A nanobody against a putative transcriptional regulator from Mycobacterium kansasii

The nanobody covered a helical surface of a putative transcriptional regulator from Mycobacterium kansasii, where leucine, valine and alanine side chains lay among charged and polar groups. All structures and binding effects described here were computed, and experiments would be needed to confirm them.

Target sequence: MLRAPHTEEPTNWSRRYKANLEKLASGDVNKVAEVVRDLWRRDQERGLSAGEKRMLAKARQILVGELALAESTDDAKAETILDEVLAAAS

Starting nanobody: QVQLVEYGGGSVQAGGYLRLSCVASGSFFSLMDLGWYRQAPGKERELVASINIFGATNYADSVKGRFTISRDNAKNTVYLQMNSLKPEDTAVYYCAAVLPSRGGREYWGQGTQVTVSS

Residues are numbered sequentially along each chain, without an antibody numbering scheme. At the start, the binder's CDR1 loop lay over target V29, N30 and a patch around L63 and L67. CDR2 met target R37, W40, R41 and A89, while CDR3 reached I81, E84 and V85. Each mutant was built from the best design so far and compared with it.

The first mutant carried S101->M in CDR3, where serine rested against target I81 and E84. Predicted binding was reduced. Methionine touched target I81 and V85 instead, while binder L99 lost V85 and binder R102 lost its backbone hydrogen bond to E84. The longer side chain probably displaced its neighbours, and it was not retained.

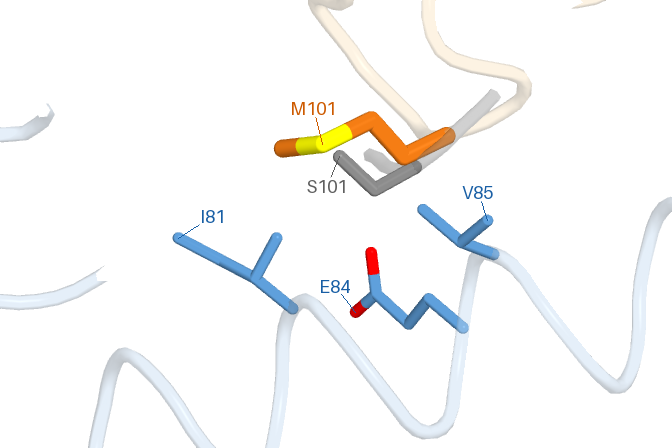
S101->M near target I81, E84 and V85, with the old side chain gray, the new one orange and target residues blue. Each close-up shows one of several predicted models, with close polar atoms joined by dashes; the text follows the consensus of the predictions, so the two can differ.

In CDR1, S30->A replaced a serine that hydrogen-bonded to target N30 through both its backbone and its side chain. The mutant was expected to be a stronger binder and became the best design so far. Alanine kept the backbone bond and nestled against N30. The hydroxyl may have contributed too little to repay the cost of shedding its water.

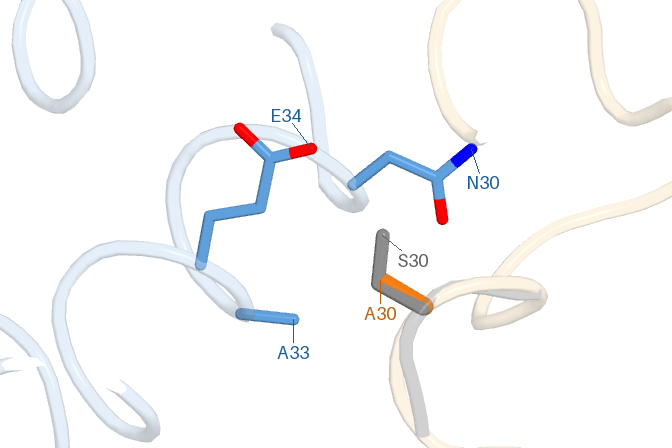
S30->A beside target N30, A33 and E34.

S27->Y altered a CDR1 serine that by then had no lasting contact with the target. The change was predicted to impair binding and was dropped. Tyrosine only grazed target V29 and N30, apparently finding nowhere to bury its ring.

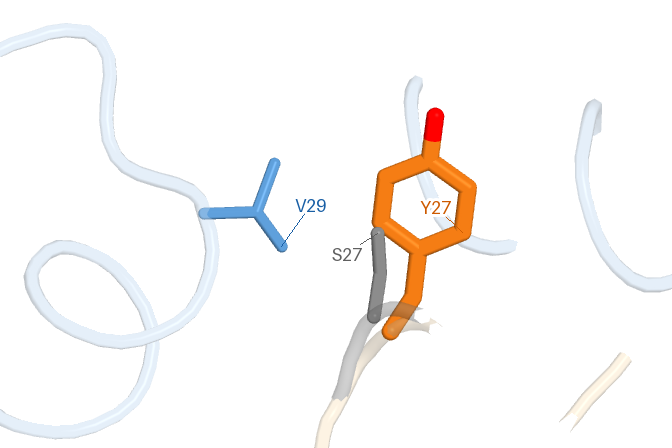
S27->Y near target V29.

P100->G/R105->K changed a CDR3 proline that lay against target V85 and an arginine that brushed target E71. The modelled interface deteriorated, and neither change was kept. Lysine formed a salt bridge with E71, but glycine scarcely reached V85, binder L99 lost V85, and binder R102 lost its backbone bond to E84. A loop loosened by the loss of proline could explain this, although the changes were not tested separately.

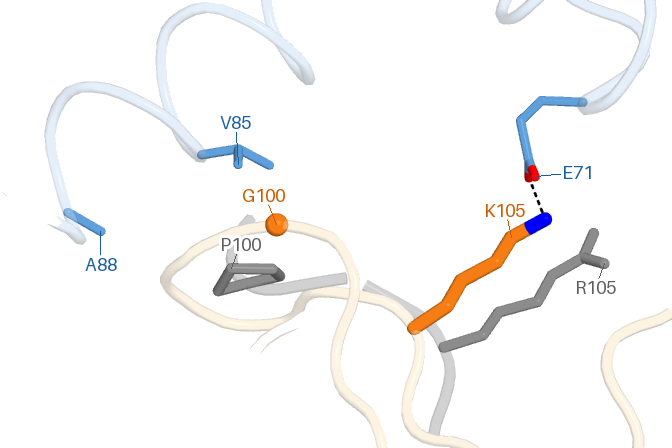
P100->G/R105->K with target E71, V85 and A88.

F29->V/E106->R replaced a CDR1 phenylalanine whose backbone bonded to target N30 and a CDR3 glutamate with no stable target contact. Predicted binding was improved, and both changes were carried forward. Valine kept the bond, and arginine made no steady contact. Binder A30 traded its packing against target N30 for A33 and E34 and gained a backbone bond to R37, while binder L31 left target L63 and L82. CDR1 seemed to have settled differently, but neither change could be credited alone.

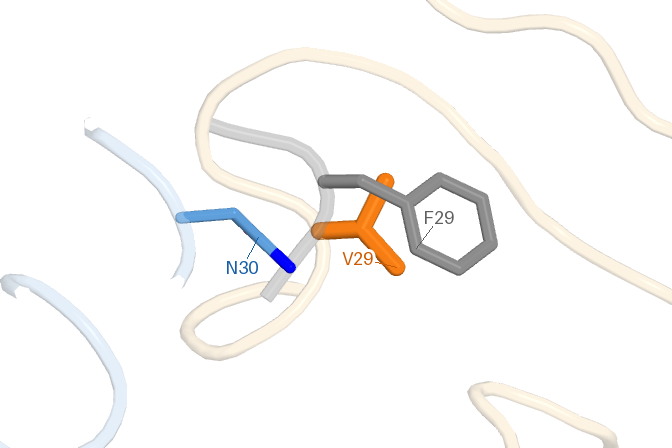
F29->V beside target N30.

L31->I exchanged a CDR1 leucine, then touching target A33 and V85, for its isomer. This was predicted to improve binding, and the mutant became the best design so far. Isoleucine touched the same residues, so the contacts did not explain the gain. Branching nearer the backbone may have suited this nonpolar spot.

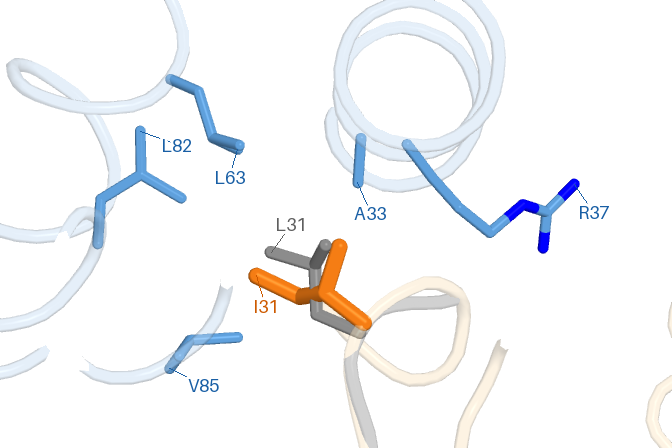
L31->I among target A33, R37, L63, L82 and V85.

The next change, M32->S, fell on a CDR1 methionine that did not steadily touch the target. Predicted binding was sharply reduced, so methionine stayed. Serine made no steady contact either, but the nanobody shifted position. Binder I31 lost target V85, binder P100 lost A88, and binder R102 lost its backbone bond to E84. Methionine may have supported the loops from within.

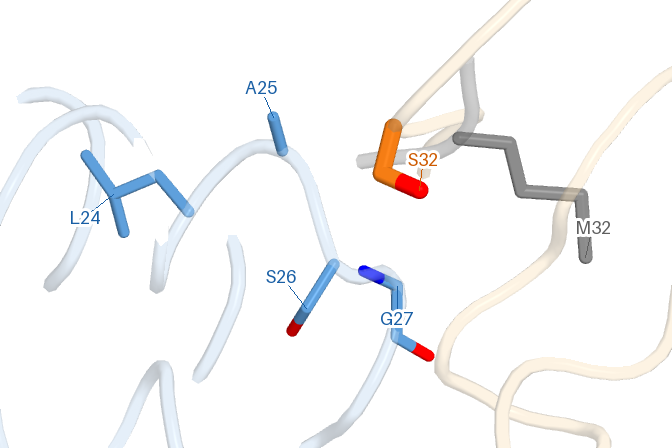
M32->S with the two binders superimposed, showing target L24, A25, S26 and G27.

V98->G removed a CDR3 side chain that also lacked a persistent target contact. The mutant was expected to be a weaker binder and was set aside. Glycine stayed clear of the target, but binder L99 moved from target V85 to I81, and binder N52 and I53 both lost their hold on target A89. Valine had probably helped to keep the loops in shape.

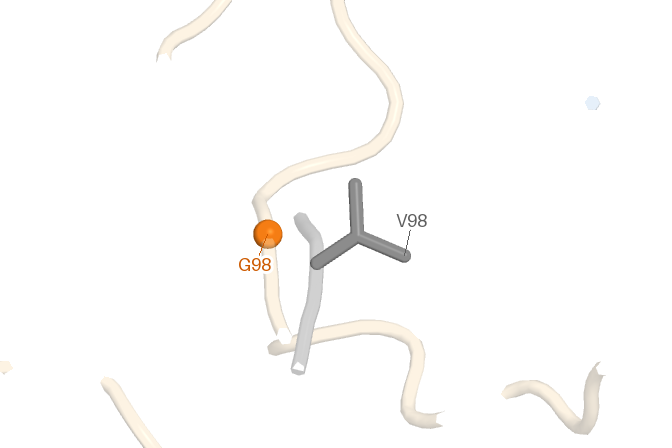
V98->G, with no target residue near enough to be drawn.

S27->W/R102->T replaced a serine that now skimmed target V29 and N30 and an arginine whose backbone bonded to target E84. The modelled interface deteriorated greatly, and the pair was discarded. Tryptophan lay against target V29, E66 and A70, and threonine kept the E84 bond. However, binder F28 lost its backbone bond to target N30, and binder N52 lost its bond to the A89 backbone. The large ring may have disturbed CDR1, though the threonine could also have contributed.

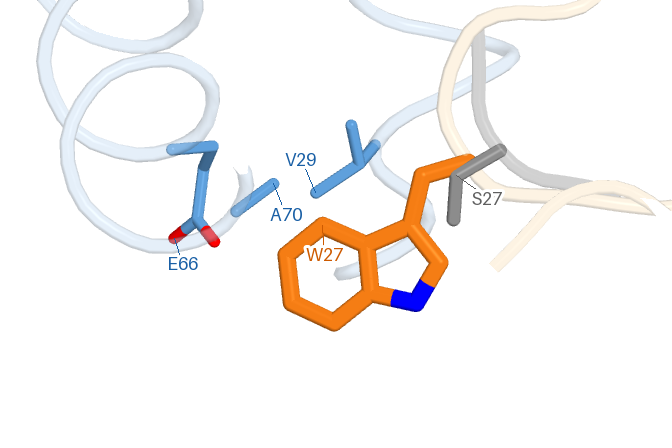
S27->W near target V29, E66 and A70.

A56->G trimmed a CDR2 alanine that had no regular contact with the target. Predicted binding was essentially unchanged, and alanine was retained. Glycine formed no steady contact either, suggesting that this methyl group mattered little.

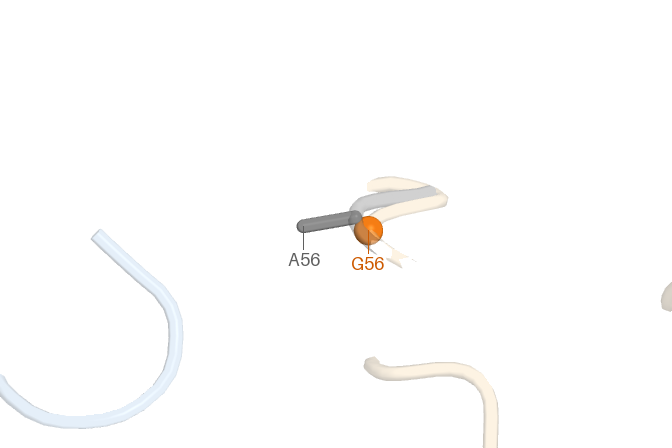
A56->G, with no target residue within drawing range.

V29->Y changed the binder valine whose backbone bonded to target N30. The mutant was expected to be a much weaker binder and was not kept. It could not be placed reliably on the target, leaving its contacts unknown. Phenylalanine had been accommodated here earlier, so ring size alone was an incomplete explanation; the hydroxyl or the altered neighbours may have mattered.

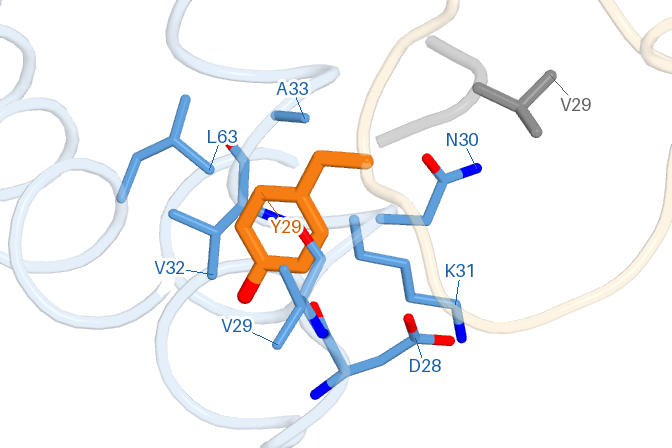
V29->Y laid onto the earlier design's pose, near target V29, N30, A33 and L63.

V29->I/F54->L altered that same valine, with its bond to target N30, and a CDR2 phenylalanine lying against target R37, W40, R41 and A89. Together they were predicted to impair binding, and both were dropped. Isoleucine preserved the bond, but leucine no longer reached R37. Binder A30 also lost its bond to R37, and binder N52 its bond to A89. A flat ring may suit the arginines and tryptophan better, although leucine was not tested alone.

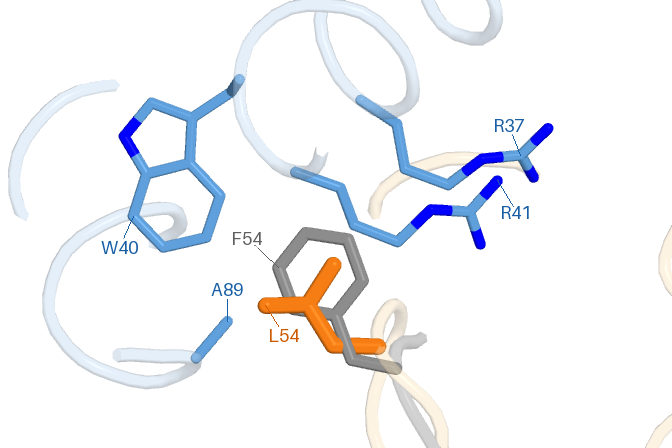
F54->L among target R37, W40, R41 and A89.

L99->N put a polar amide in place of the CDR3 leucine touching target V85. Predicted binding was reduced, and leucine stayed. Asparagine merely brushed target E71, while binder I31 lost A33 and V85 and binder P100 lost A88. Binder N52 gained packing against target A89 and binder F54 a backbone bond to R41, but these apparently could not offset the disrupted nonpolar cluster.

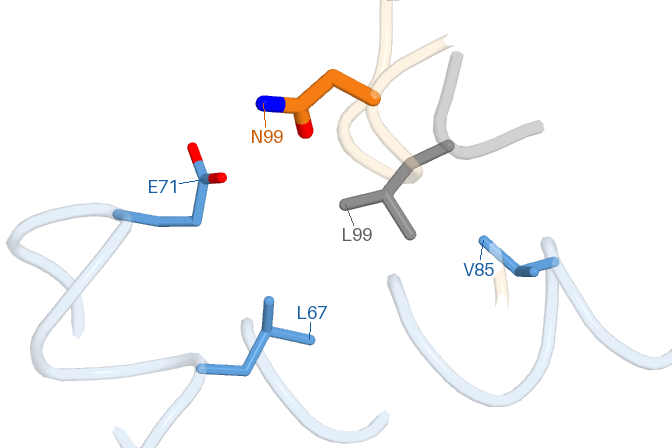
L99->N near target L67, E71 and V85.

F54->M replaced only the ring that met target R37, W40, R41 and A89. The change was predicted to impair binding severely and was not adopted. The nanobody shifted, with methionine now against target L21, R54, M55 and K58, and binder N52 lost its bond to A89. A flexible chain was probably a poor substitute for an aromatic anchor.

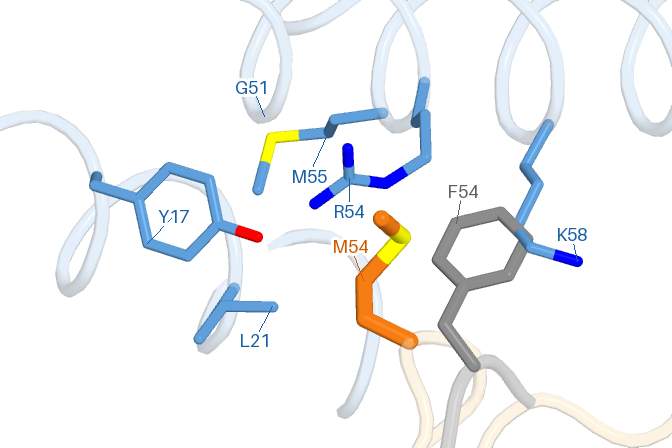
F54->M with the two binders superimposed, showing target L21, R54, M55 and K58.

F28->S/L99->T replaced two hydrophobic binder residues. Phenylalanine had covered target V29, L63, E66, L67 and A70 and bonded to N30 through its backbone, while leucine had touched target V85. Predicted binding was far weaker, and neither change was kept. No dependable binding arrangement emerged. Small polar side chains presumably left both patches poorly covered, but their separate effects were unknown.

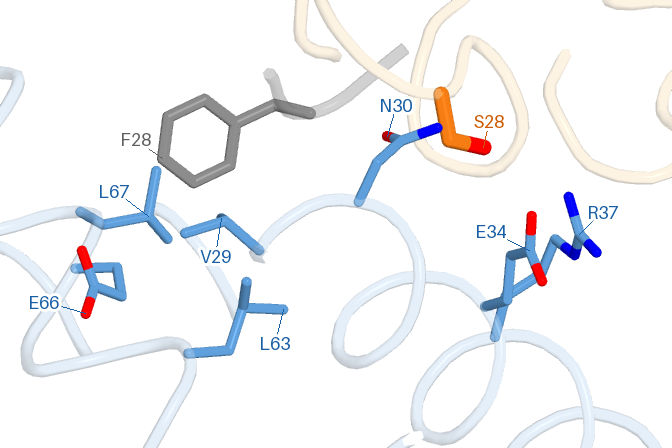
F28->S laid onto the earlier design's pose, near target V29, N30, L63, E66 and L67.

F28->W enlarged the binder ring that spanned target V29, L63, E66, L67 and A70. The modelled interface deteriorated markedly, so phenylalanine remained. Tryptophan kept the backbone bond to target N30 and touched L63, L67 and A70, but it lost V29 and E66, and binder N52 lost its bond to A89. The site seemed to fit the smaller ring more closely.

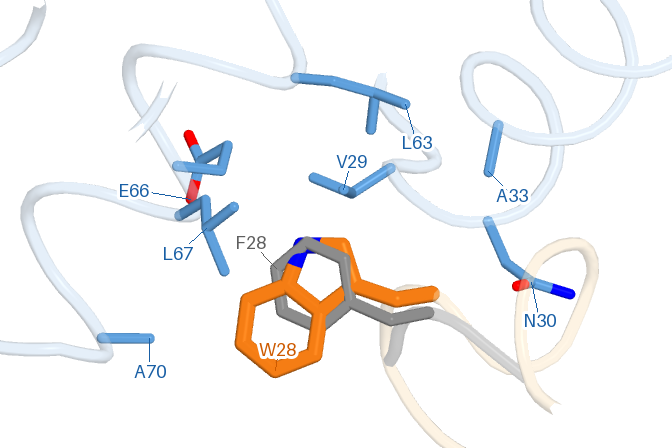
F28->W among target V29, N30, L63, E66, L67 and A70.

F28->W/A30->Y combined that enlargement with a change to the alanine that touched target A33 and E34 and made backbone bonds to N30 and R37. This mutant was expected to be a far weaker binder and was set aside. Tryptophan met target L63, E66, L67 and A70, while tyrosine lay against A33, E34 and R37 and hydrogen-bonded to R37. Binder F54 gained a backbone bond to target R41, and binder R105 a salt bridge to E71. Yet binder residues 28 to 30 all lost their bonds to N30, and binder I31 lost A33 and V85. The added bulk probably pushed CDR1 out of place, though tryptophan alone had already been very costly.

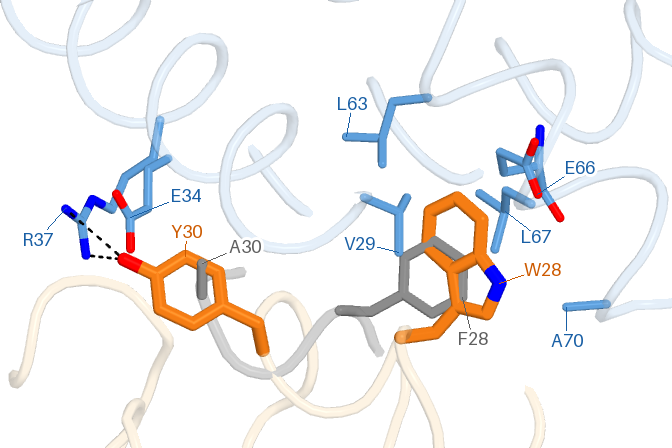
F28->W/A30->Y with target V29, E34, R37, L63, E66, L67 and A70.

The best design overall carried F29->V/S30->A/L31->I/E106->R. It was expected to be a much stronger binder than the starting nanobody, and its interface was modelled with confidence.

Final nanobody: QVQLVEYGGGSVQAGGYLRLSCVASGSFVAIMDLGWYRQAPGKERELVASINIFGATNYADSVKGRFTISRDNAKNTVYLQMNSLKPEDTAVYYCAAVLPSRGGRRYWGQGTQVTVSS

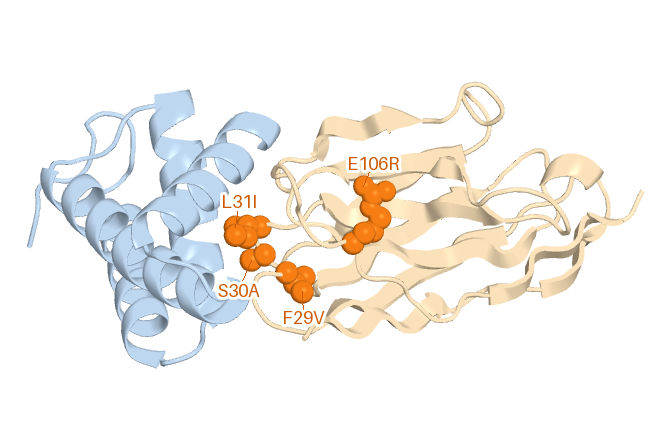
The final complex, with the target pale blue, the binder pale orange and side chains that differ from the start as orange spheres.

The predictions favored a compact CDR1, with binder V29, A30 and I31, whose backbone bonded to target N30 and R37. They favored phenylalanine at binder 28 over the target's L63 and L67 patch, and at binder 54 against R37, W40 and R41. Around target V85 they favored nonpolar binder I31, L99 and P100, with a small residue at 101 and the backbone of 102 bonded to target E84. Binder M32 and V98 appeared worth preserving despite lying outside the contact surface. The changes to avoid, by these estimates, were bulkier rings at binder positions 27 to 30, polar replacements for the hydrophobic anchors, and glycine at 98 or possibly 100. New contacts were generally a poor trade when they came at the expense of the backbone bonds or the packing around target V85.